# Shaping a nanobody against the ParE protein of Belliella

The target, plasmid stabilization system protein ParE from Belliella (possibly one domain of it): MNYKVVWTEEAEISLSEVIDYLDKKWYQKQVLRFLEKLDKTISIVRETPLIYPEFGPLKVRRALINKQTSLFFKIEKDDIIILSVRDNKRSPRF

The starting nanobody: EVQLQASGGGFVQPGGSLRLSCAASGSDIGDTVMGWFRQAPGKEREFVSAILPLGSVLSYYADSVKGRFTISRDNSKNTVYLQMNSLRAEDTATYYCAPIPAEISDGPDDYWGQGTQVTVSS

This is the structural model for those sequences.
């Protein structure tokens, strides 16, 4: 299945916050490594989204980007809807 | 396999502007993180800017180019752009586009292609 990836406004804001944090607290190399892992994670989610189990009533799925950060998404028809990018110590509210 | 062609370089005076293009073929780059990189003679290849799949809303820039360069994309043309304003002599380099992977600075030269030359001088 060749899903179209769509980002919600909350996903854009949460990703911007992660990038801003990494850019201000760490070196550019850490931002670029995070972006690389994000891209690889999205590629896997796009190819095989169903390997990630659903939880909660809103059909949310979680893919690890790295040890600190996860990508939250759902599947709607032919789309993968990116809902948020969050620190692994905090679950997003749905 | 994606094939990327960077173009739009040239000679420009300090304070001038250029717009670079990165046309992709073989694969759709609309859902990937795309980047611009540059290499000056005798220096390591360095990161310039990245655009996330969300278009121009979420872009990331090296400190040396913030406020002067703008990255964008046109998904209908499968193309990423770099608008370079207020150019300085230190922006002189060969500019390359590529998807963002971890070890871009040390990749083989054939991976990067020829790039496009930007020369800023009086």
């Amino acid at each position: 299945m060749n899903y179209k990836v769509v980002w919600t406004e909350e996903a854009e804001i949460s990703l911007s916050e992660v990038i801003d944090y990494l850019d201000k607290k760490w070196y550019q190399k850490q931002v670029l490594r995070f972006l690389e892992k994000l891209d690889k994670t999205i590629s896997i989610v796009r190819e095989t989204p169903l390997i990630y189990p659903e939880f909660g009533p809103l059909k949310v799925r979680r893919a690890l980007i790295n040890k600190q950060t996860s990508l939250f998404f759902k599947i709607e028809k032919d789309d993968i809807i990116i809902l948020s990018v969050r620190d692994n110590k905090r679950s997003p509210r749905f | 396999e994606v094939q990327l062609q960077a173009s739009g370089g040239g000679f420009v005076q300090p304070g001038g502007s250029l717009r670079l293009s990165c046309a992709a073929s073989g694969s759709d780059i609309g859902d990937t993180v795309m980047g611009w990189f540059r290499q000056a003679p005798g220096k390591e290849r360095e990161f310039v800017s990245a655009i996330l799949p969300l278009g121009s809303v979420l872009s990331y820039y090296a400190d040396s180019v913030k406020g002067r360069f703008t990255i964008s994309r046109d998904n209908s043309k499968n193309t990423v752009y770099l608008q370079m304003n207020s150019l300085r002599a230190e922006d002189t380099a060969t500019y390359y586009c590529a998807p963002i992977p971890a070890e871009i600075s040390d990749g083989p030269d054939d991976y990067w292609g020829q790039g496009t030359q930007v020369t800023v001088s009086s």

The target site is mostly helical. It combines hydrophobic L15, I19, V31, L32 and L35 with charged E12, D23, E36, D39 and R46, while strands contribute V5 and W7. The nanobody meets it with its three binding loops, CDR1 to CDR3, and part of its framework. Numbering runs sequentially along each chain, not by an antibody scheme.

None of these binders has been made or tested, so every structure and outcome is a prediction. Each round mutates the current lead, the best design so far, and is compared with it.

## Round 1: L52Y

Does L52Y help or hurt? It is predicted to hurt, so the starting design stays. In CDR2, the binder's L52 packs against the target's L15, I19 and L35. With tyrosine, no reliable complex emerges. A rigid ring with a polar tip may suit this hydrophobic patch less well than leucine.

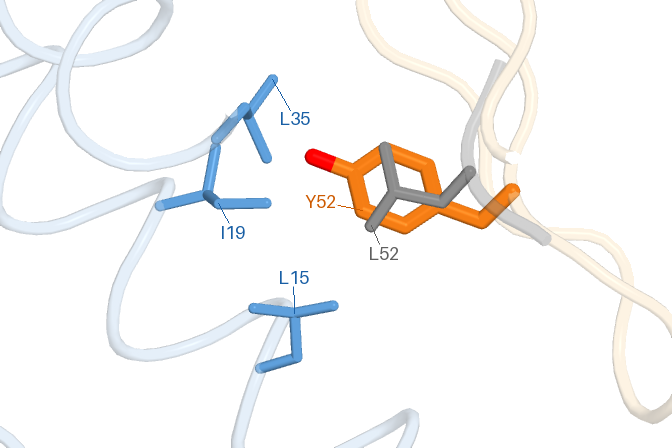
L52Y beside target L15, I19 and L35, with the old side chain gray, the new one orange and the target's residues blue. These views use one predicted model apiece and draw its polar contacts as dashes; only those that persist from model to model count as bonds in the text.

## Round 2: I100Y

Gain, loss or no change from I100Y? A predicted loss, and the mutation is dropped. The binder's I100, in CDR3, only grazes target L32, L35 and E36. The tyrosine variant cannot be placed with confidence, so light contact may not mean there is room for a ring.

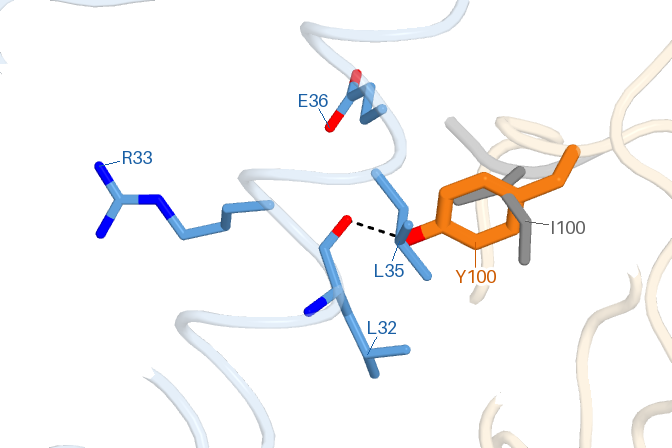
I100Y with target L32, R33, L35 and E36.

## Round 3: L54V

Is the L54V variant better, worse or the same as the current lead? About the same in predicted binding, so L54 stays. This CDR2 leucine packs on target W7 and E12, whereas the shorter valine just brushes V5 and W7. Leucine's packing here seems to contribute little.

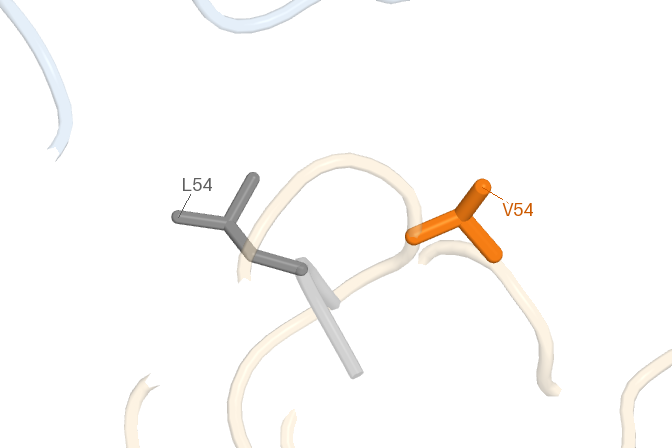
L54V, with the old binder laid onto the new pose and no target residue near enough to draw.

## Round 4: V57T

What does V57T do to the strength of the complex? It is expected to strengthen it, and this variant becomes the current lead. In CDR2, the binder's V57 hardly reaches target E12. Threonine has a similar shape but carries a hydroxyl, and it hydrogen-bonds to E12. A polar group plausibly suits this acidic neighbor, though a new salt bridge between binder E103 and target K29 may also contribute.

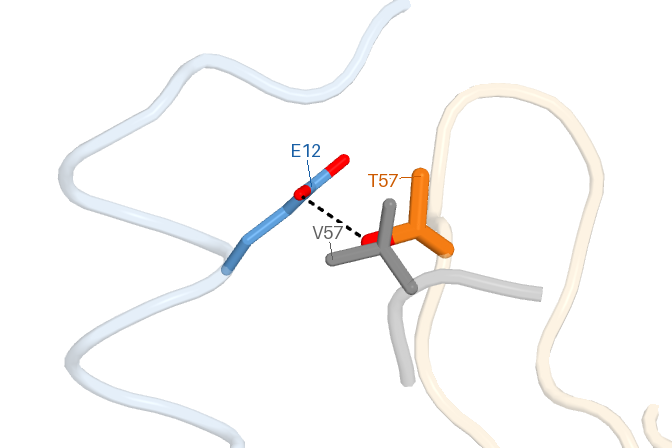
V57T with target E12.

## Round 5: V33A

How does the V33A variant stack up against the current lead? Behind it, by prediction, so valine stays. The binder's V33, in CDR1, both packs on target D39 and hydrogen-bonds to it through the backbone. Alanine keeps the bond but loses the packing, and the bridge from binder E103 to target K29 goes too. CDR2 picks up contacts with target W7, E12 and I42, which apparently do not compensate.

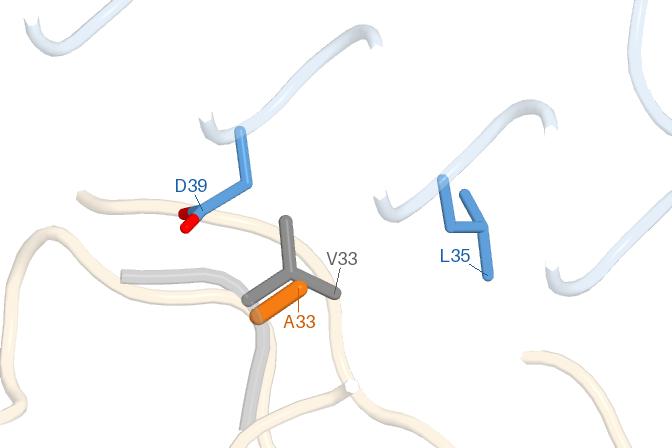
V33A with target L35 and D39.

## Round 6: L54M and G55K

Do L54M and G55K together help or hurt? They are predicted to help, and both enter the current lead. By now, CDR2's L54 only skims target W7, while the longer, flexible methionine packs on W7 and E12. Binder G55 lightly touches both residues, and K55 lightly touches E12 alone. Binder L58 stops packing on E12.

Methionine's reach and lysine's positive charge near an acid are both plausible benefits, but neither mutation is tried alone.

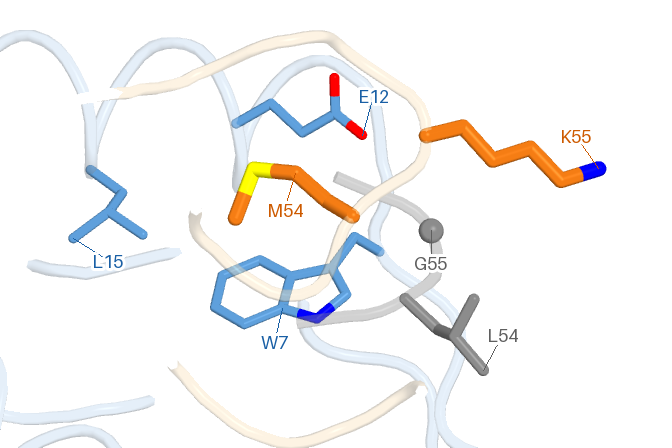
L54M and G55K with target W7, E12 and L15.

## Round 7: P53S

Gain, loss or no change from P53S? A large predicted loss, so proline stays. The backbone of P53, in CDR2, hydrogen-bonds to target W7. Serine bonds to target D39 instead, through both backbone and side chain. Binder Y60 gains packing on target Q28, but binder L52 loses target I19. Proline's rigidity may hold the loop in a shape worth more than the new bonds.

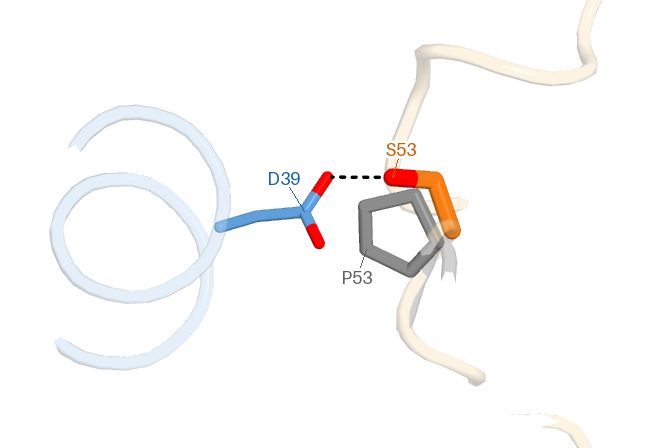
P53S with target D39, the old binder laid onto the new pose.

## Round 8: A102Y

Is the A102Y variant better, worse or the same as the current lead? Worse in predicted binding, and it is set aside. CDR3's A102 packs on target E36. Tyrosine packs on both R33 and E36 of the target, but binder D31 loses its packing on target V5. The bulkier residue may nudge the nanobody out of position.

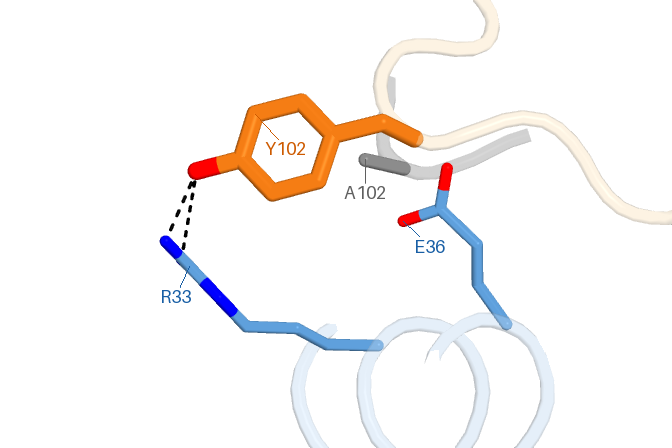
A102Y with target R33 and E36.

## Round 9: V33A and M54G

What do V33A and M54G do to the strength of the complex? They are expected to weaken it greatly, and neither is kept. They trim away side chains that pack on target D39, from CDR1, and on target W7 and E12, from CDR2. No dependable arrangement is found. V33A is already unfavorable in an earlier lead, and losing methionine probably adds to the cost.

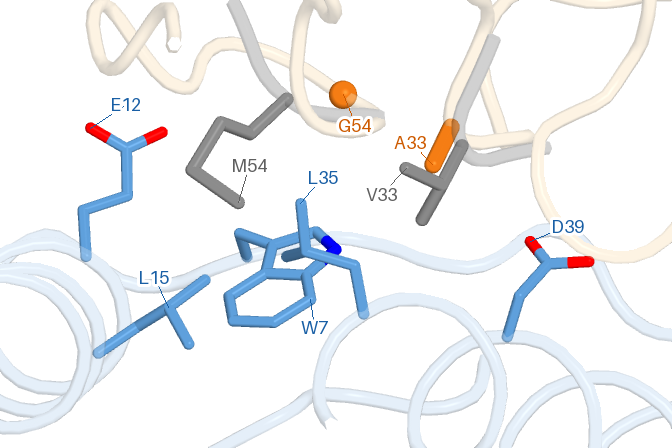
V33A and M54G with target W7, E12, L15, L35 and D39.

## Round 10: A50G and P53H

How does the variant with A50G and P53H stack up against the current lead? Far behind in the prediction, so both are discarded. In CDR2, A50 sits at the edge of target L35, and P53 makes its backbone bond to target W7. The variant's placement is uncertain. Both mutations could loosen the loop, but their effects cannot be separated.

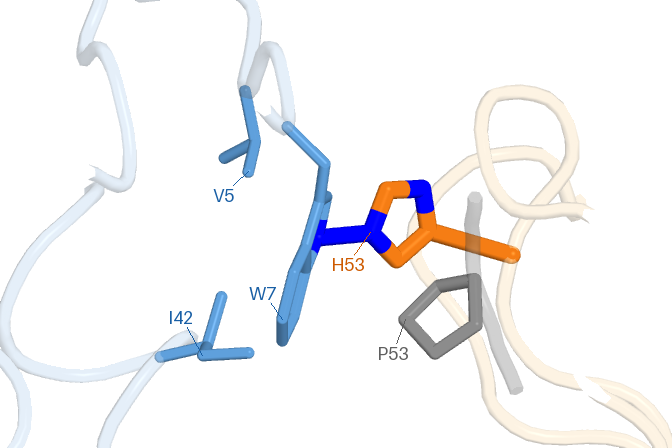
P53H with target V5, W7 and I42.

## Round 11: P53S and A102G

Do P53S and A102G help or hurt? They are predicted to hurt, leaving the current lead unchanged. In CDR2, serine packs on target W7 where proline makes a backbone bond. In CDR3, glycine trades alanine's packing on target E36 for a backbone bond. Binder Y60 gains target I19 as binder L52 loses it. The setback is milder than with P53S alone, so glycine may offset some of it.

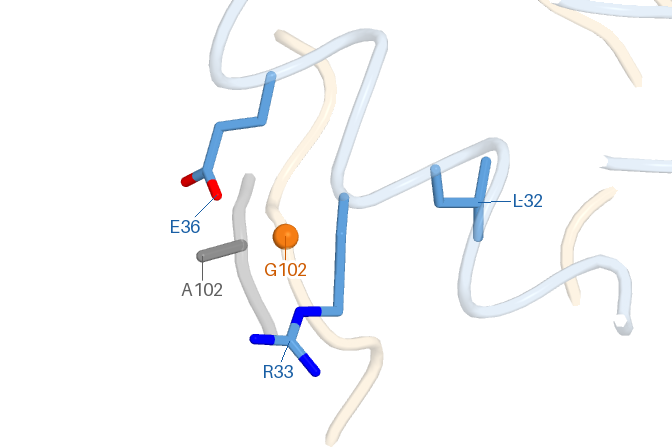
A102G with target L32, R33 and E36.

## Round 12: L52Y and I100V

Gain, loss or no change from L52Y with I100V? A large predicted loss, and neither carries forward. This time CDR2's tyrosine packs on target L15, I19 and L35, just as leucine does. CDR3's I100, which now packs on target L35 and E36, gives way to a valine resting on target L32. Binder D31 and L58 lose their packing on target V5 and L15, respectively. Touching the same residues evidently need not mean fitting equally well, though either mutation could be responsible.

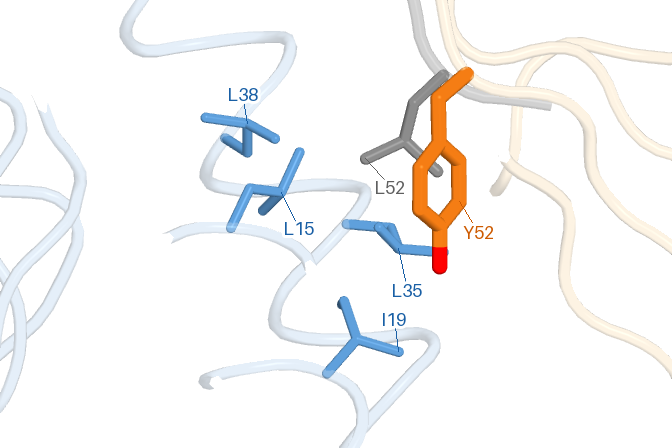
L52Y with target L15, I19, L35 and L38.

## Round 13: A50M

Is the A50M variant better, worse or the same as the current lead? Much worse in predicted binding, so alanine stays. A50, at the base of CDR2, makes only slight contact with target L35. Methionine might seem a good match for that leucine, yet no convincing complex forms. There may be too little space for it.

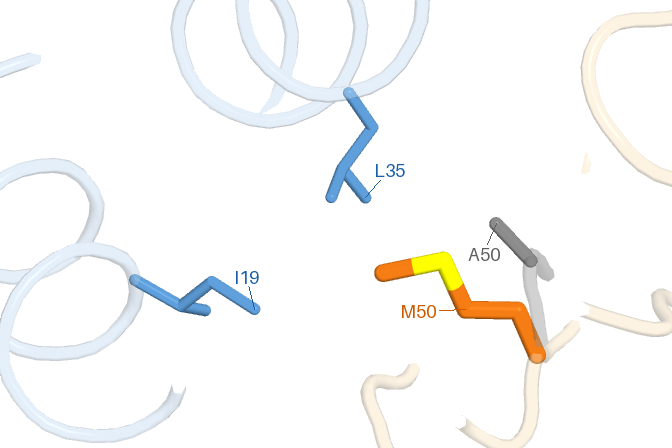
A50M with target I19 and L35.

## Round 14: L52I and L58Q

What do L52I and L58Q do to the strength of the complex? They are expected to weaken it, and both CDR2 leucines stay. I52 keeps target L15 and L35 but loses I19. Q58 hydrogen-bonds to target S16, giving up leucine's packing on L15, S16 and I19. Binder M54 gains packing on target L15, but the pair's reduced hydrophobic cover, especially over I19, probably matters more.

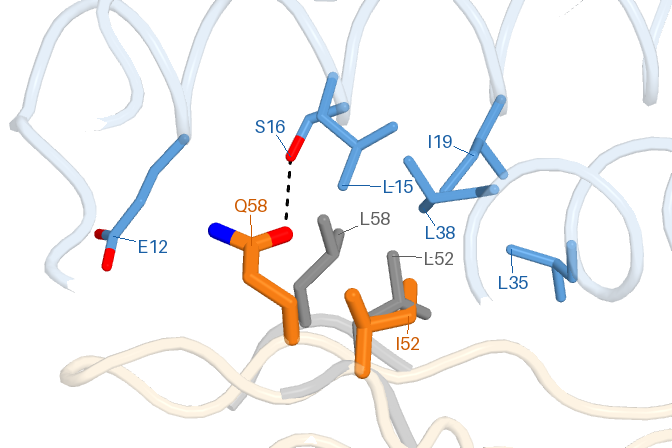
L52I and L58Q with target E12, L15, S16, I19, L35 and L38.

## Round 15: E103D

How does the E103D variant stack up against the current lead? It is predicted to fall behind and is not kept. CDR3's E103 now only just reaches target K29, and the shorter aspartate makes no lasting contact with the target. Weaker charge attraction is possible, but so slight a contact does not fully explain the result.

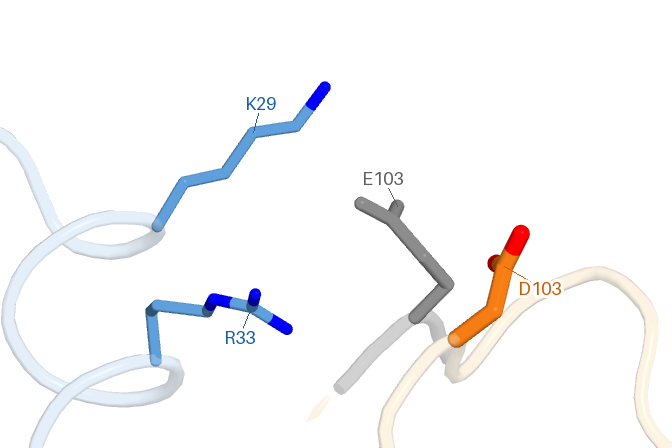
E103D with target K29 and R33.

## Round 16: L52R and I100N

Do L52R and I100N help or hurt? They are predicted to hurt badly, and both are dropped. CDR2's L52 covers target L15, I19 and L35, while CDR3's I100 packs on target L35 and E36. With the replacements, the binder finds no trustworthy position. Burying charged and polar groups against this hydrophobic surface is likely to be costly.

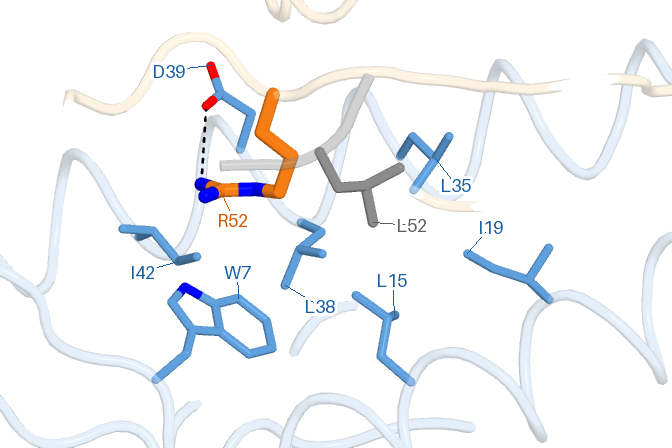
L52R with target W7, L15, I19, L35, L38, D39 and I42.

## Round 17: P53S and L58G

Gain, loss or no change from P53S with L58G? A large predicted loss, so the current lead stands. In CDR2, S53 again swaps the bond to target W7 for bonds to D39. G58 gives up packing on target L15, S16 and I19 and merely grazes W7.

The nanobody shifts. Its F37 and L52 gain packing on target L32 and L38, respectively, but its K55 lands near the like-charged target R46. CDR1 loses its contacts with target V5 and R46 and its backbone bond to D39. P53S alone fares very poorly too, so glycine's share is unclear.

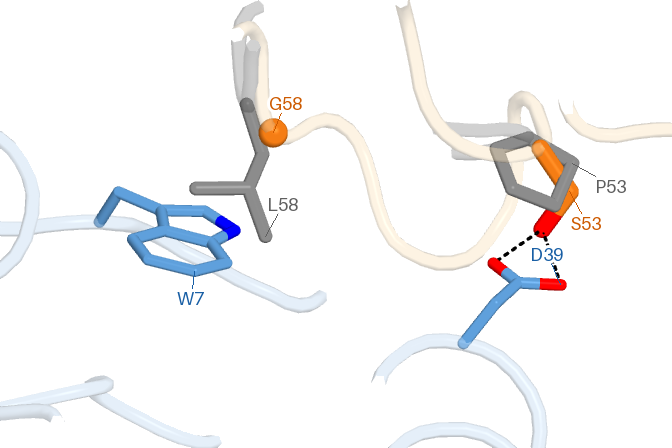
L58G and P53S with target W7 and D39, the old binder laid onto the new pose.

## Round 18: P101I

Is the P101I variant better, worse or the same as the current lead? Worse in predicted binding, so proline stays. CDR3's P101 scarcely meets target E36, while isoleucine packs on it, as does binder I104. The added contacts do not explain the decline; proline may help to shape the loop.

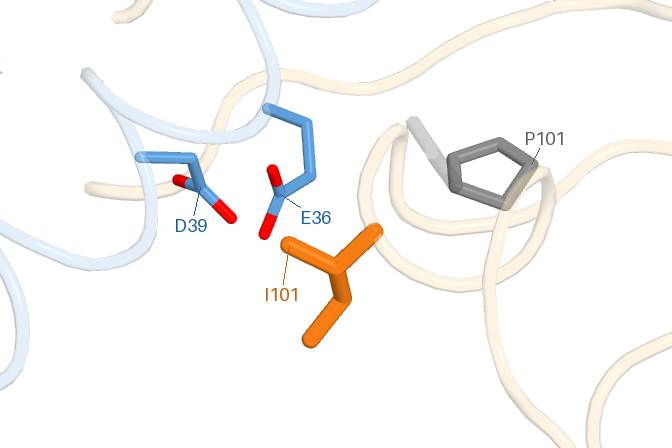
P101I with target E36 and D39.

## Round 19: T32R

What does T32R do to the strength of the complex? It is expected to strengthen it, and the variant becomes the current lead. CDR1's T32 makes only glancing contact with target D39. Arginine packs against D39 and forms a salt bridge with it, and binder M54 gains packing on target L15. A long, positive side chain seems well matched to this acid.

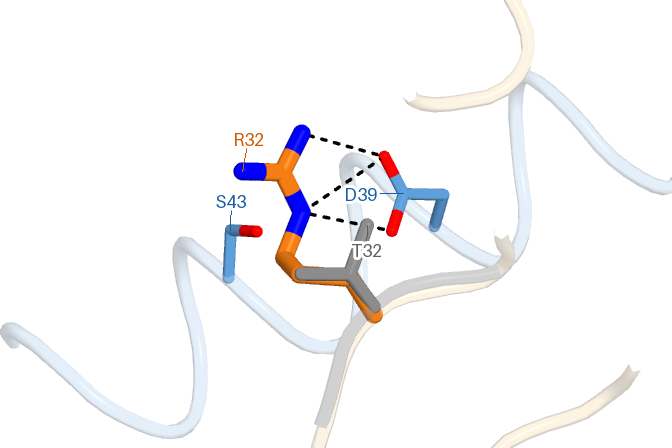
T32R with target D39 and S43.

## What this target wants from a binder

The best design overall carries T32R, L54M, G55K and V57T. Its modelled interface is confident, and its predicted binding is far better than that of the start.

The final sequence: EVQLQASGGGFVQPGGSLRLSCAASGSDIGDRVMGWFRQAPGKEREFVSAILPMKSTLSYYADSVKGRFTISRDNSKNTVYLQMNSLRAEDTATYYCAPIPAEISDGPDDYWGQGTQVTVSS

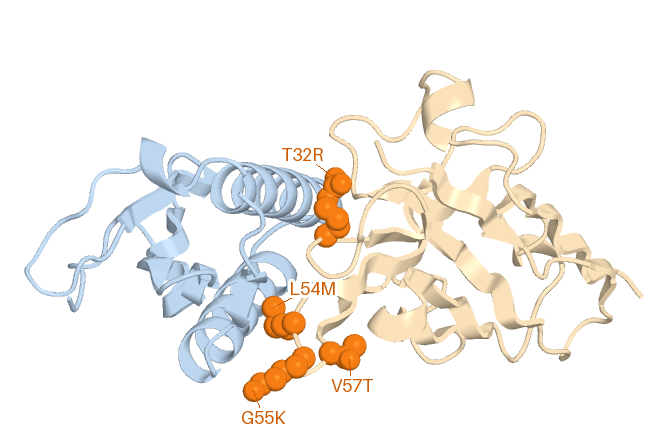
The final complex, with the target pale blue, the binder pale orange and the side chains that differ from the start as orange spheres.

The predictions favor a hydrophobic center. Binder L52 covers target L15, I19 and L35, binder I100 meets target L35 and E36, and binder M54 reaches target W7, E12 and L15. Binder L58 rests on target S16. The framework's F47 and Y60, never varied here, both pack on target L32, and Y60 also hydrogen-bonds to target D23.

Around that center, they favor polar partners for the target's charges. Binder R32 pairs with target D39, supported by binder V33, and binder D31 pairs with target R46. Target E12 appears to suit a polar CDR2: in the final model it bonds to binder S56 and the backbone of K55, although the earlier T57 bond is no longer seen.

They also favor keeping the binder's prolines at 53 and 101, alanines at 50 and 102, and glutamate at 103. Avoid rings at 52, 100 and 102, polar or charged replacements in the hydrophobic center, and trimming V33. Extra contacts alone do not improve predicted binding, particularly when they come at the expense of existing packing.